# Refining a nanobody against SG0265

The starting design is a nanobody that sets its CDR2 and CDR3 loops against a patch of helix, strand and loop on UPF0441 protein SG0265 from Sodalis glossinidius. None of these binders has been made or assayed; all structures and outcomes are computed.

Target: MKRTKQINHASFRKHWRAYRMAPVALAVGAVFVLAGCEKSDENVSLYMNSDDCARANPSLSEQCTTAYNAAQQEAVKTAPKYASRADCVAEFGEEQCTQVPAQAGMAAESQHSGSMWMPLMAGYMMGRMMVGGYSQQPLFTSLAANSPARGQFVDARGRNYGASTSGRSMTVPKTALAPKPATTQTITRGGFGETVAKQNALRSSSATPHRTMGG

Starting design: QVQLVESGGGLVQPGGSLRLSCAASGFSREFSSRNTMGWFRQAPGQGLEAVAAIIVYYGLTYYADSVKGRFTISRDNSKNTLYLQMNSLRAEDTAVYYCAAVRINDYDSLYDSDYWGQGTLVTVSS

This is the structural model for those sequences.
């Protein structure tokens, strides 16, 4: 009966809370403990709009709308910005872009002068807060045929959360819900798509055991 | 059927205030959240002038230079109503004011709006 030797790595039940464990296991135990405590995770739900949120959570209709409106305000600050409609449309698709005032030109001196372009929000992420509220993050998608974000929910920093459909739940780090830095500069056509593609590639690499550290 | 109905026009003295309302009905939920709405005016003998606009989805506002700082556009999503608060009114603000809406999220498309109200008269005189 040698199965107990292999169970050492999956040691169950009593996460050895006894701090006075043998020093020989300290290095291995310290590595596992640090990895296990590295981040706090949150359960979040993804929705295309506040109606879908309220349909899934009938008793939370008001909170769904409040979180949606807050996500829209966050999107204005943090969404990628483009100098022209054409650049925004090339990234996100027709009818998926809107004018915004240039952030550096807070005092718009003439109509439409200094305007930038940004995507519409495709949905939002909601997580429960400890203080009885909800935290939220805007999510974007693309209808452009070759976009790495096509059919996917992505945040303002290009992290992909999977299919752009309502009602999915997932576990994310708490930092995924944190407010993102405001966008202060426009980006070039394709720049956001490249960011999304890099994020997708990083996640695929970490999930592909064929590539070793030495390669 | 989509309808826009303006109200709140009238006679006011220079320096006074008025609040215009534009009640919107018949919009789909998608259109109600993804349109541009605005106010235009037409003074006697002149063409249409854009006064103020709001991109409803993000609540982003734009103003003509002639009204900036005096007029405020806003929208009550729960009532589906567009407002124009007009302060410090001047004789040159005398016009028929029209509400407009378009399904495109850009201010320039308001001149080609799909939906227009009937207008409400504002007269500023002593």
């Amino acid at each position: 009966m040698k199965r107990t030797k292999q169970i050492n790595h999956a040691s169950f039940r009593k996460h050895w809370r006894a701090y006075r464990m043998a020093p020989v296991a300290l290095a291995v135990g310290a590595v596992f403990v640090l990895a296990g405590c590295e981040k706090s995770d949150e359960n979040v739900s993804l929705y295309m709009n506040s109606d879908d949120c309220a349909r899934a959570n009938p008793s939370l209709s008001e909170q769904c709308t409040t979180a949606y409106n807050a996500a829209q305000q966050e999107a204005v600050k943090t969404a990628p910005k483009y100098a022209s409609r054409a650049d925004c449309v090339a990234e996100f698709g027709e009818e998926q872009c809107t004018q915004v005032p240039a952030q550096a030109g807070m005092a718009a001196e003439s109509q439409h002068s200094g305007s930038m372009w940004m995507p519409l929000m495709a949905g939002y992420m909601m997580g429960r807060m400890m203080v009885g509220g909800y935290s939220q993050q805007p999510l974007f998608t693309s209808l452009a045929a070759n976009s790495p974000a096509r059919g996917q929910f992505v945040d303002a920093r290009g992290r992909n959360y999977g299919a752009s459909t309502s009602g999915r739940s997932m576990t994310v780090p708490k930092t995924a819900l944190a407010p993102k830095p405001a966008t202060t500069q426009t980006i070039t056509r394709g720049g956001f798509g490249e960011t999304v593609a890099k994020q997708n590639a990083l996640r695929s690499s970490s999930a592909t055991p064929h590539r070793t550290m030495g390669g | 059927q989509v309808q826009l109905v303006e109200s709140g026009g009238g006679l006011v003295q220079p320096g006074g205030s008025l609040r215009l309302s534009c009640a919107a009905s018949g919009f789909s939920r998608e259109f109600s959240s993804r349109n541009t709405m605005g106010w235009f005016r037409q003074a006697p003998g002149q063409g249409l002038e854009a006064v103020a606009a709001i991109i409803v989805y993000y609540g982003l506002t734009y103003y003509a230079d002639s009204v900036k700082g005096r007029f405020t556009i806003s929208r009550d999503n729960s009532k589906n109503t567009l407002y124009l608060q007009m302060n410090s009114l001047r004789a040159e603000d005398t016009a028929v004011y029209y509400c407009a809406a378009v399904r495109i999220n850009d201010y320039d498309s308001l001149y080609d709006s799909d939906y227009w109200g009937q207008g409400t008269l504002v007269t500023v005189s002593s």

In CDR2, Y57 and Y58 sit between the target's Q72–V76 helix and its M118–M121 segment. In CDR3, N105 through D108 run past target T98, Q99, W117 and H112.

Target residues are always marked as such, and all others are the binder's. Numbering is sequential along each chain, with no antibody scheme. Each design is made from the template, the best design so far.

## 1. R34->S

In CDR1, R34 only grazes target E95, Q96 and L120. Predicted affinity falls with serine. S34 just reaches target E95, and hydrogen bonds from CDR3 to target T98 and H112 disappear. Serine may be too small to support the neighbouring loops.

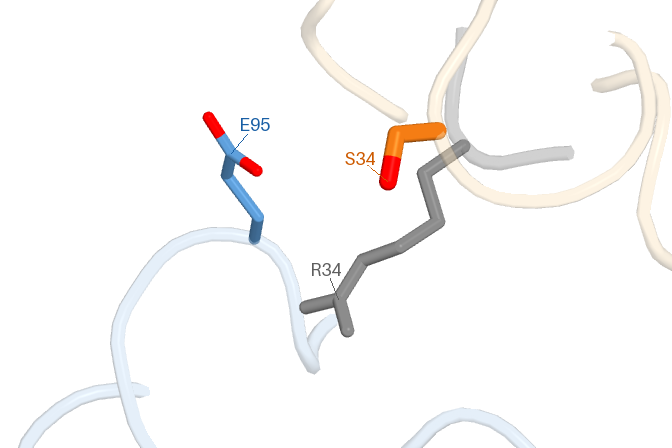
R34->S near target E95, with the old side chain gray (overlaid on the new pose), the new one orange and the target blue. The close-ups each come from a single predicted structure, whose polar contacts are dashed; a bond that most other predictions lack is treated as absent in the text.

## 2. R34->V and Y62->K

R34 lies at the interface's edge, while Y62 in CDR2 hydrogen-bonds to the backbone of target V100 and rests against target P101. The pair is predicted to be tolerated, leaving the template unchanged. V34 brushes the target, and K62 makes no lasting contact. The same CDR3 hydrogen bonds vanish as in design 1, so their loss alone probably does not explain that decline.

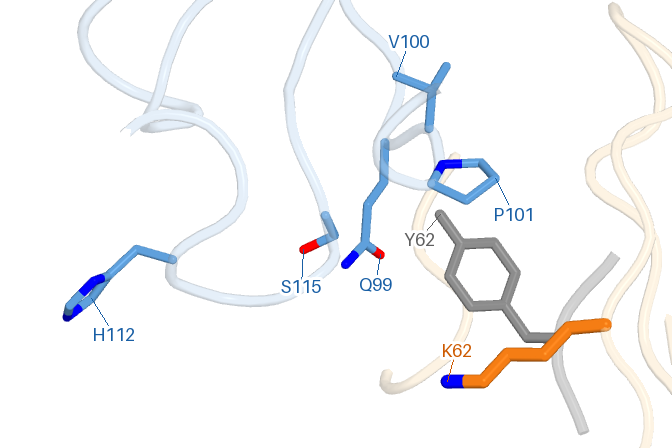
Y62->K beside target Q99, V100, P101, H112 and S115.

## 3. Y62->L and N105->T

Y62 meets target V100 and P101; N105 bonds through its backbone to target T98 and Q99. This design is a poorer predicted binder. L62 loses contact, while T105 keeps the backbone bonds and adds a hydrogen bond to target C97. Neither mutation can be blamed alone.

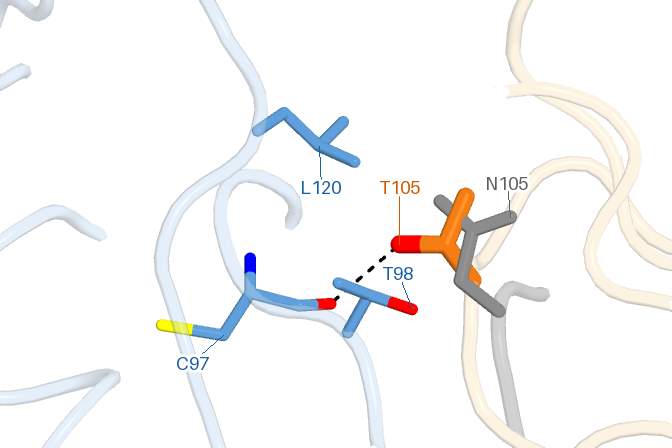
N105->T with target C97, T98 and L120.

## 4. N105->P

N105 lies along the target strand at T98 and Q99. With proline, predicted affinity holds steady, and the template stays. The modelled backbone contacts persist, suggesting that they matter more than asparagine's amide.

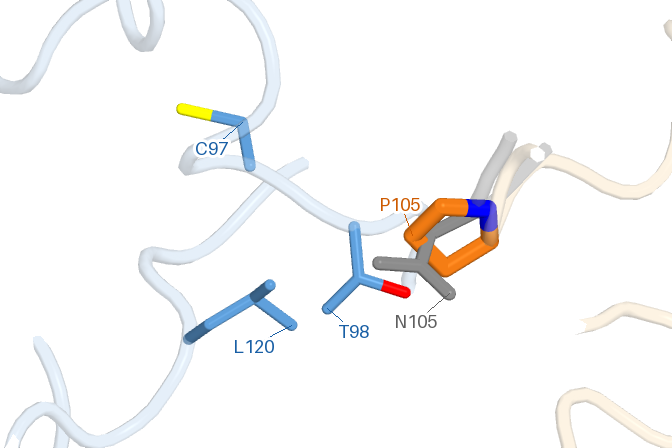
N105->P with target C97, T98 and L120.

## 5. I104->K and Y107->F

In CDR3, I104 has no stable contact, while Y107 leans on target Q99 and H112. The modelled interaction gets stronger, and both mutations enter the template. The pose shifts, with F107 keeping only its backbone bond to target Q99 and K104 approaching target R85. Like charges should repel, so these contacts do not explain the gain.

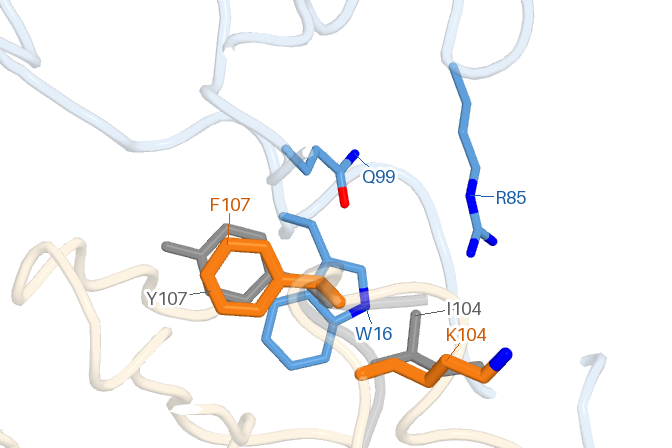
I104->K and Y107->F with target W16, R85 and Q99, the old binder overlaid on the new pose.

## 6. L60->H and D106->Q

L60 in CDR2 contacts target V76 and V100, and D106 lies against target Q99 and W117. Predicted affinity is essentially unchanged, so neither mutation is kept. Both new residues preserve those contacts in a shifted pose, and H60 adds a bond to the backbone of target Q99. Both sites appear to allow some variation.

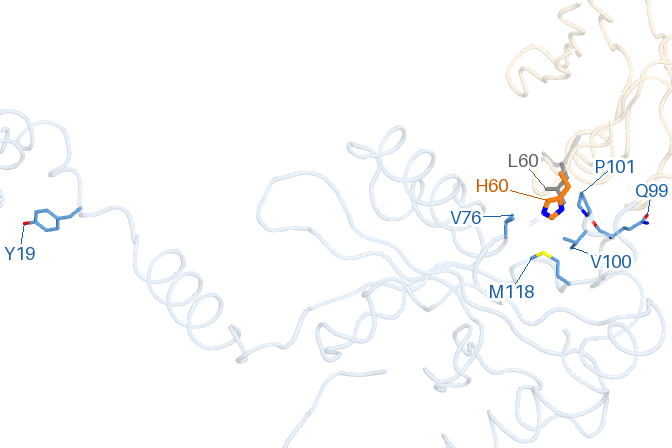
L60->H among target V76, Q99, V100, P101 and M118.

## 7. Y111->W

Y111 in CDR3 has no consistent target partner. Tryptophan is predicted to be neutral and is not retained. Although the pose moves, the larger ring also finds no partner, which may be why little changes.

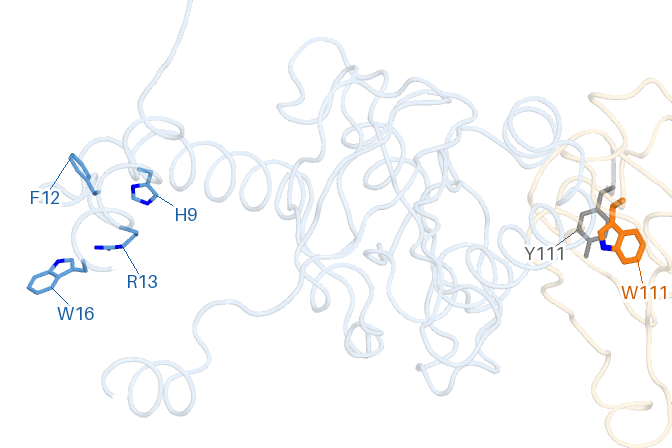
Y111->W with target H9, F12, R13 and W16.

## 8. R29->Y

R29 in CDR1 forms a salt bridge with target D51. The modelled interaction is about as strong with tyrosine, and the template stands. Y29 only skims target D51, but in the shifted pose R34 pairs with target E95, possibly compensating.

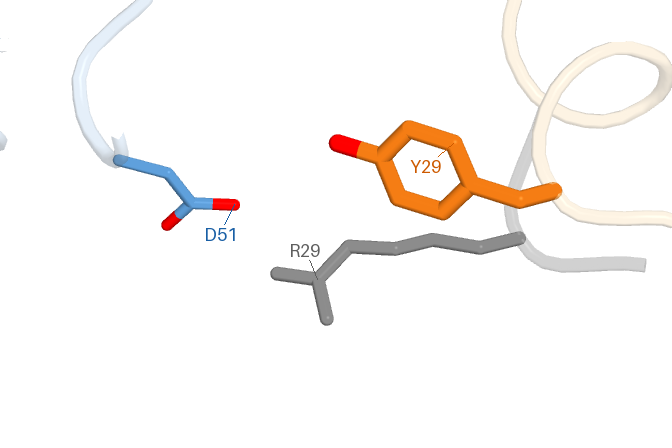
R29->Y beside target D51.

## 9. S33->I and Y57->F

S33 in CDR1 makes no lasting contact. Y57 rests on target L120 and M121 and hydrogen-bonds to target Y68 and the backbone of target M121. Predicted affinity increases, making this the template.

The pose shifts, and I33 stays out of contact. F57 loses both hydroxyl bonds but keeps its packing and its backbone bond to target Q72, while Y58 gains packing against target M121. A nonpolar ring may suit this greasy patch, though this design cannot separate the mutations.

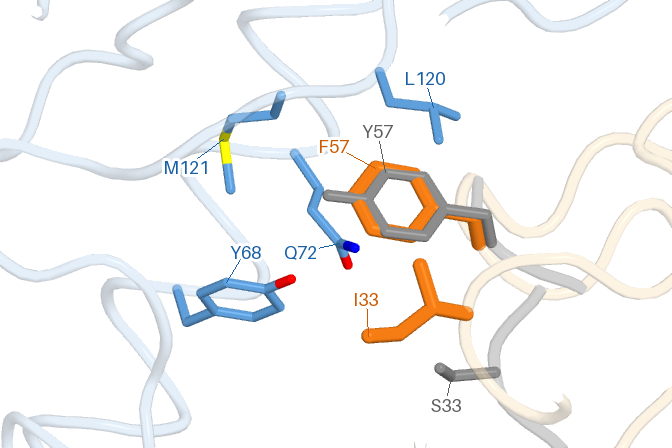
S33->I and Y57->F with target Y68, Q72, L120 and M121.

## 10. R34->Y

R34 now bonds to the backbone of target E95 and touches target L120. The mutation is predicted to be tolerated but is not carried forward. Y34 lies against target E95. Together with the valine design, this suggests that positive charge is dispensable here.

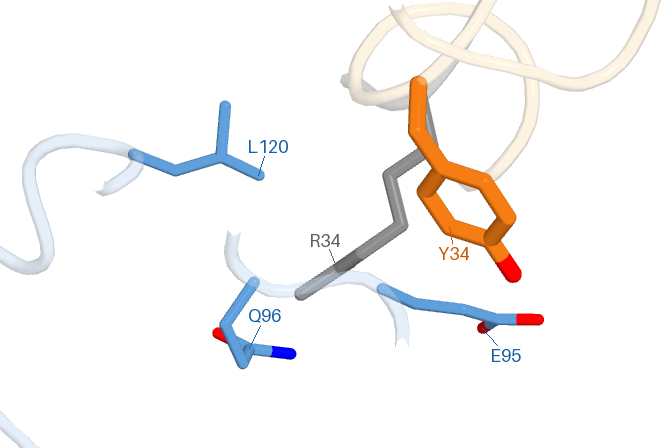
R34->Y near target E95, Q96 and L120.

## 11. D106->L

D106 sits against target Q99 and W117. Predicted affinity decreases. Leucine touches the same residues, but neighbouring N105 loses its backbone bond to target T98. Since glutamine is accepted in design 6, this loop position may prefer polarity without needing charge.

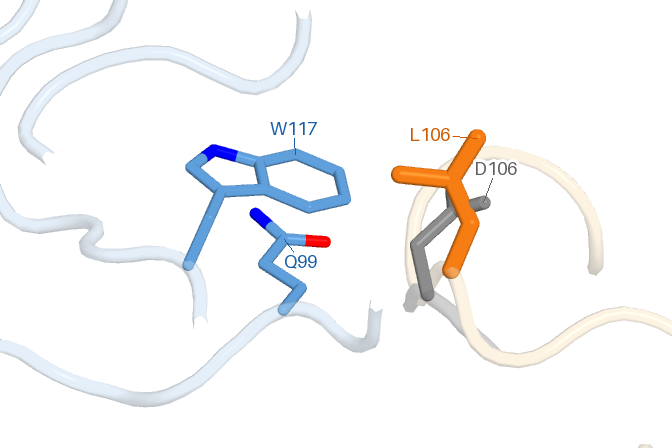
D106->L beside target Q99 and W117.

## 12. E30->G and S113->A

Neither E30 in CDR1 nor S113 in CDR3 steadily touches the target. The modelled interaction gets weaker. The replacements make no stable contacts either, but the pose shifts and R34 leaves target L120. Altered loop flexibility is a possible cause; the contacts give no clear answer.

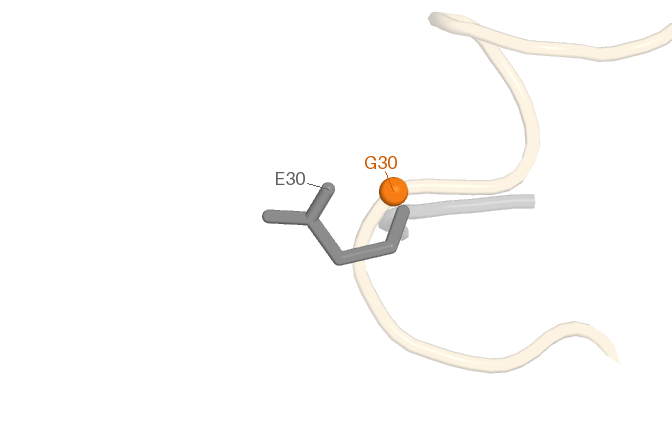
E30->G, the old binder overlaid on the new pose, with no target residue near enough to draw.

## 13. N105->T and D108->Q

N105 holds target T98 and Q99 through its backbone, while D108 now only brushes target Q99. Predicted affinity stays level, and both mutations are set aside. T105 and Q108 add hydrogen bonds to the target backbone at C97 and E109, respectively. These may merely replace bonds to water.

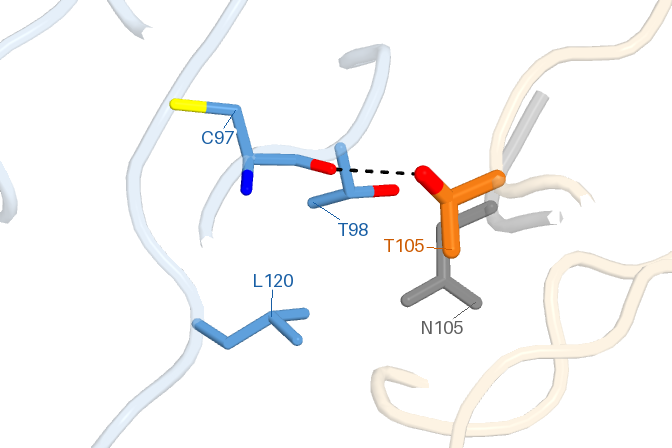
N105->T against target C97, T98 and L120.

## 14. F57->Y

F57 covers target L120 and M121, and this mutation restores its hydroxyl while keeping I33. The reversal is predicted to be damaging. Y57 regains its hydrogen bonds to target Y68 and M121, while Y58 loses its packing against target M121. This isolates a preference for phenylalanine, perhaps because the hydroxyl is costly to bury or hinders the neighbouring ring's fit.

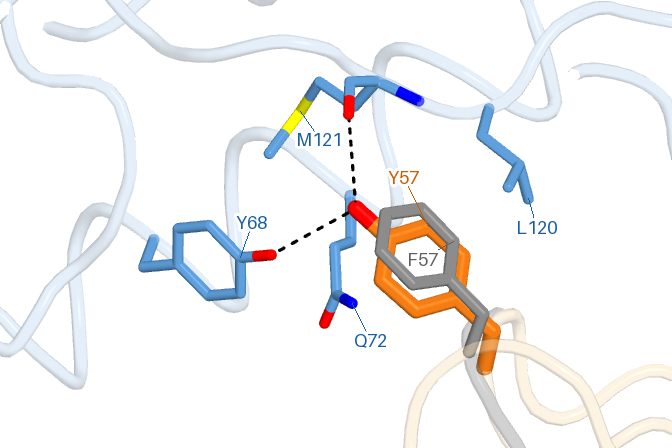
F57->Y with target Y68, Q72, L120 and M121.

## 15. Y58->F

Y58 nestles among target Q72, A75, V76, T98, M118, L120 and M121, hydrogen-bonding to the target backbone at P119 and M121. Predicted affinity falls sharply. No reliable pose emerges, so new contacts cannot be assigned. Only the hydroxyl is removed, which suggests that its bonds anchor the ring in this pocket.

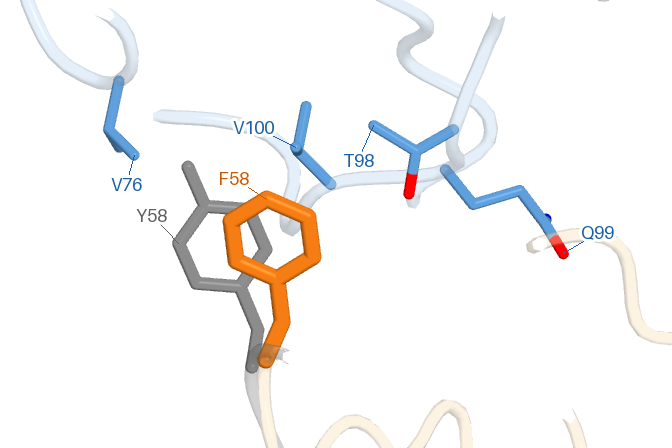
Y58->F with target V76, T98, Q99 and V100, the old binder overlaid on the new pose.

## 16. Y58->L and N105->L

Y58 fills that pocket, and N105 lines target T98 and Q99. The result is a far poorer predicted binder, whose placement is uncertain. Given design 15, losing the tyrosine is probably sufficient, although L105 may contribute.

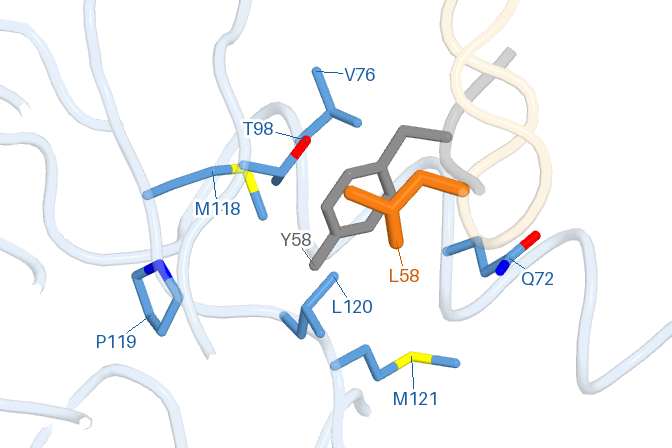
Y58->L among target Q72, V76, T98 and M118–M121.

## 17. E30->Y

E30 has no stable partner on the target. Tyrosine is predicted to be advantageous and joins the template. In a shifted pose, Y30 hydrogen-bonds to target E95 and Q96, while R34 gives up its bond to target E95. A long, neutral hydrogen-bond donor likely suits this acidic loop better than another negative charge.

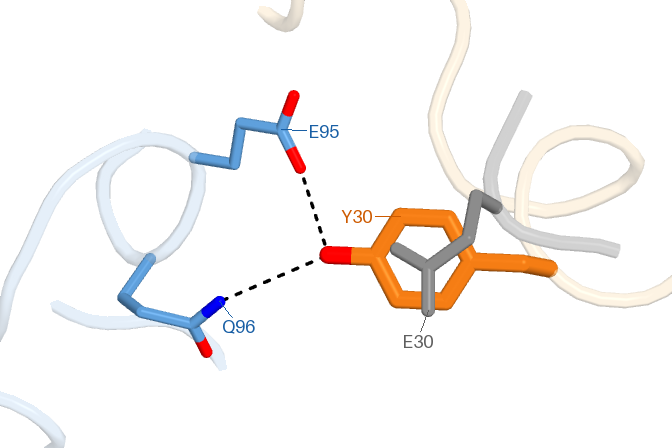
E30->Y beside target E95 and Q96, the old binder overlaid on the new pose.

## 18. Y111->R

Y111 still makes no steady contact. Arginine leaves predicted affinity about the same and is not adopted. R111 forms a salt bridge with target E109, but the pose shifts, separating Y30 from target Q96 and R34 from target L120. Gains and losses may cancel.

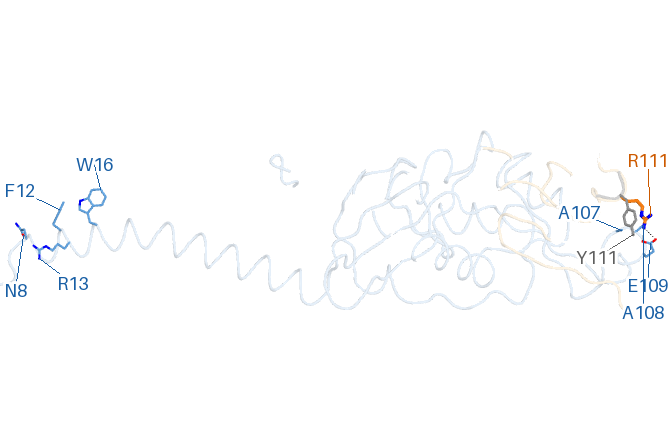
Y111->R with target F12, R13, W16 and E109.

## The final design

Design 17 is the best overall, carrying E30->Y, S33->I, Y57->F, I104->K and Y107->F. It is a far better predicted binder than the starting design, with a confidently modelled interface.

Final sequence: QVQLVESGGGLVQPGGSLRLSCAASGFSRYFSIRNTMGWFRQAPGQGLEAVAAIIVFYGLTYYADSVKGRFTISRDNSKNTLYLQMNSLRAEDTAVYYCAAVRKNDFDSLYDSDYWGQGTLVTVSS

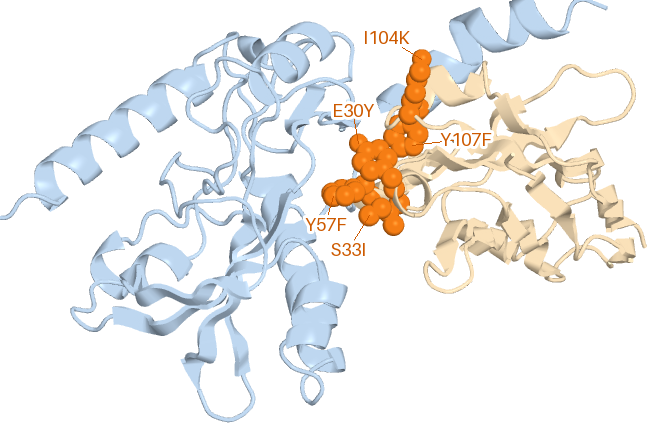
The final complex, with the target pale blue, the binder pale orange and the mutated side chains as orange spheres.

## What this target wants

Above all, the predictions favor tyrosine at binder position 58, its ring enclosed and its hydroxyl bonded to the target backbone at P119 and M121. Next door, they favor phenylalanine at 57, over target L120 and M121. Tyrosine at 30 extends the interface to target E95 and Q96, while I55 and L60 supply packing around target V76, Q99 and V100.

CDR3 holds target T98 and Q99 largely through the backbone of positions 105 and 107. Position 105 accommodates asparagine or proline, and 106 appears to prefer a polar side chain. K104 and F107 are favored as a pair, with their separate roles unresolved, as is that of I33.

The predictions argue against replacing Y58, restoring the hydroxyl at 57, or placing serine at 34 or leucine at 106. They also disfavor L62 with T105, and G30 with A113. Extra polar contacts from positions 108 and 111 bring no predicted gain in these designs, so a new bond should be judged by its effect on the whole interface.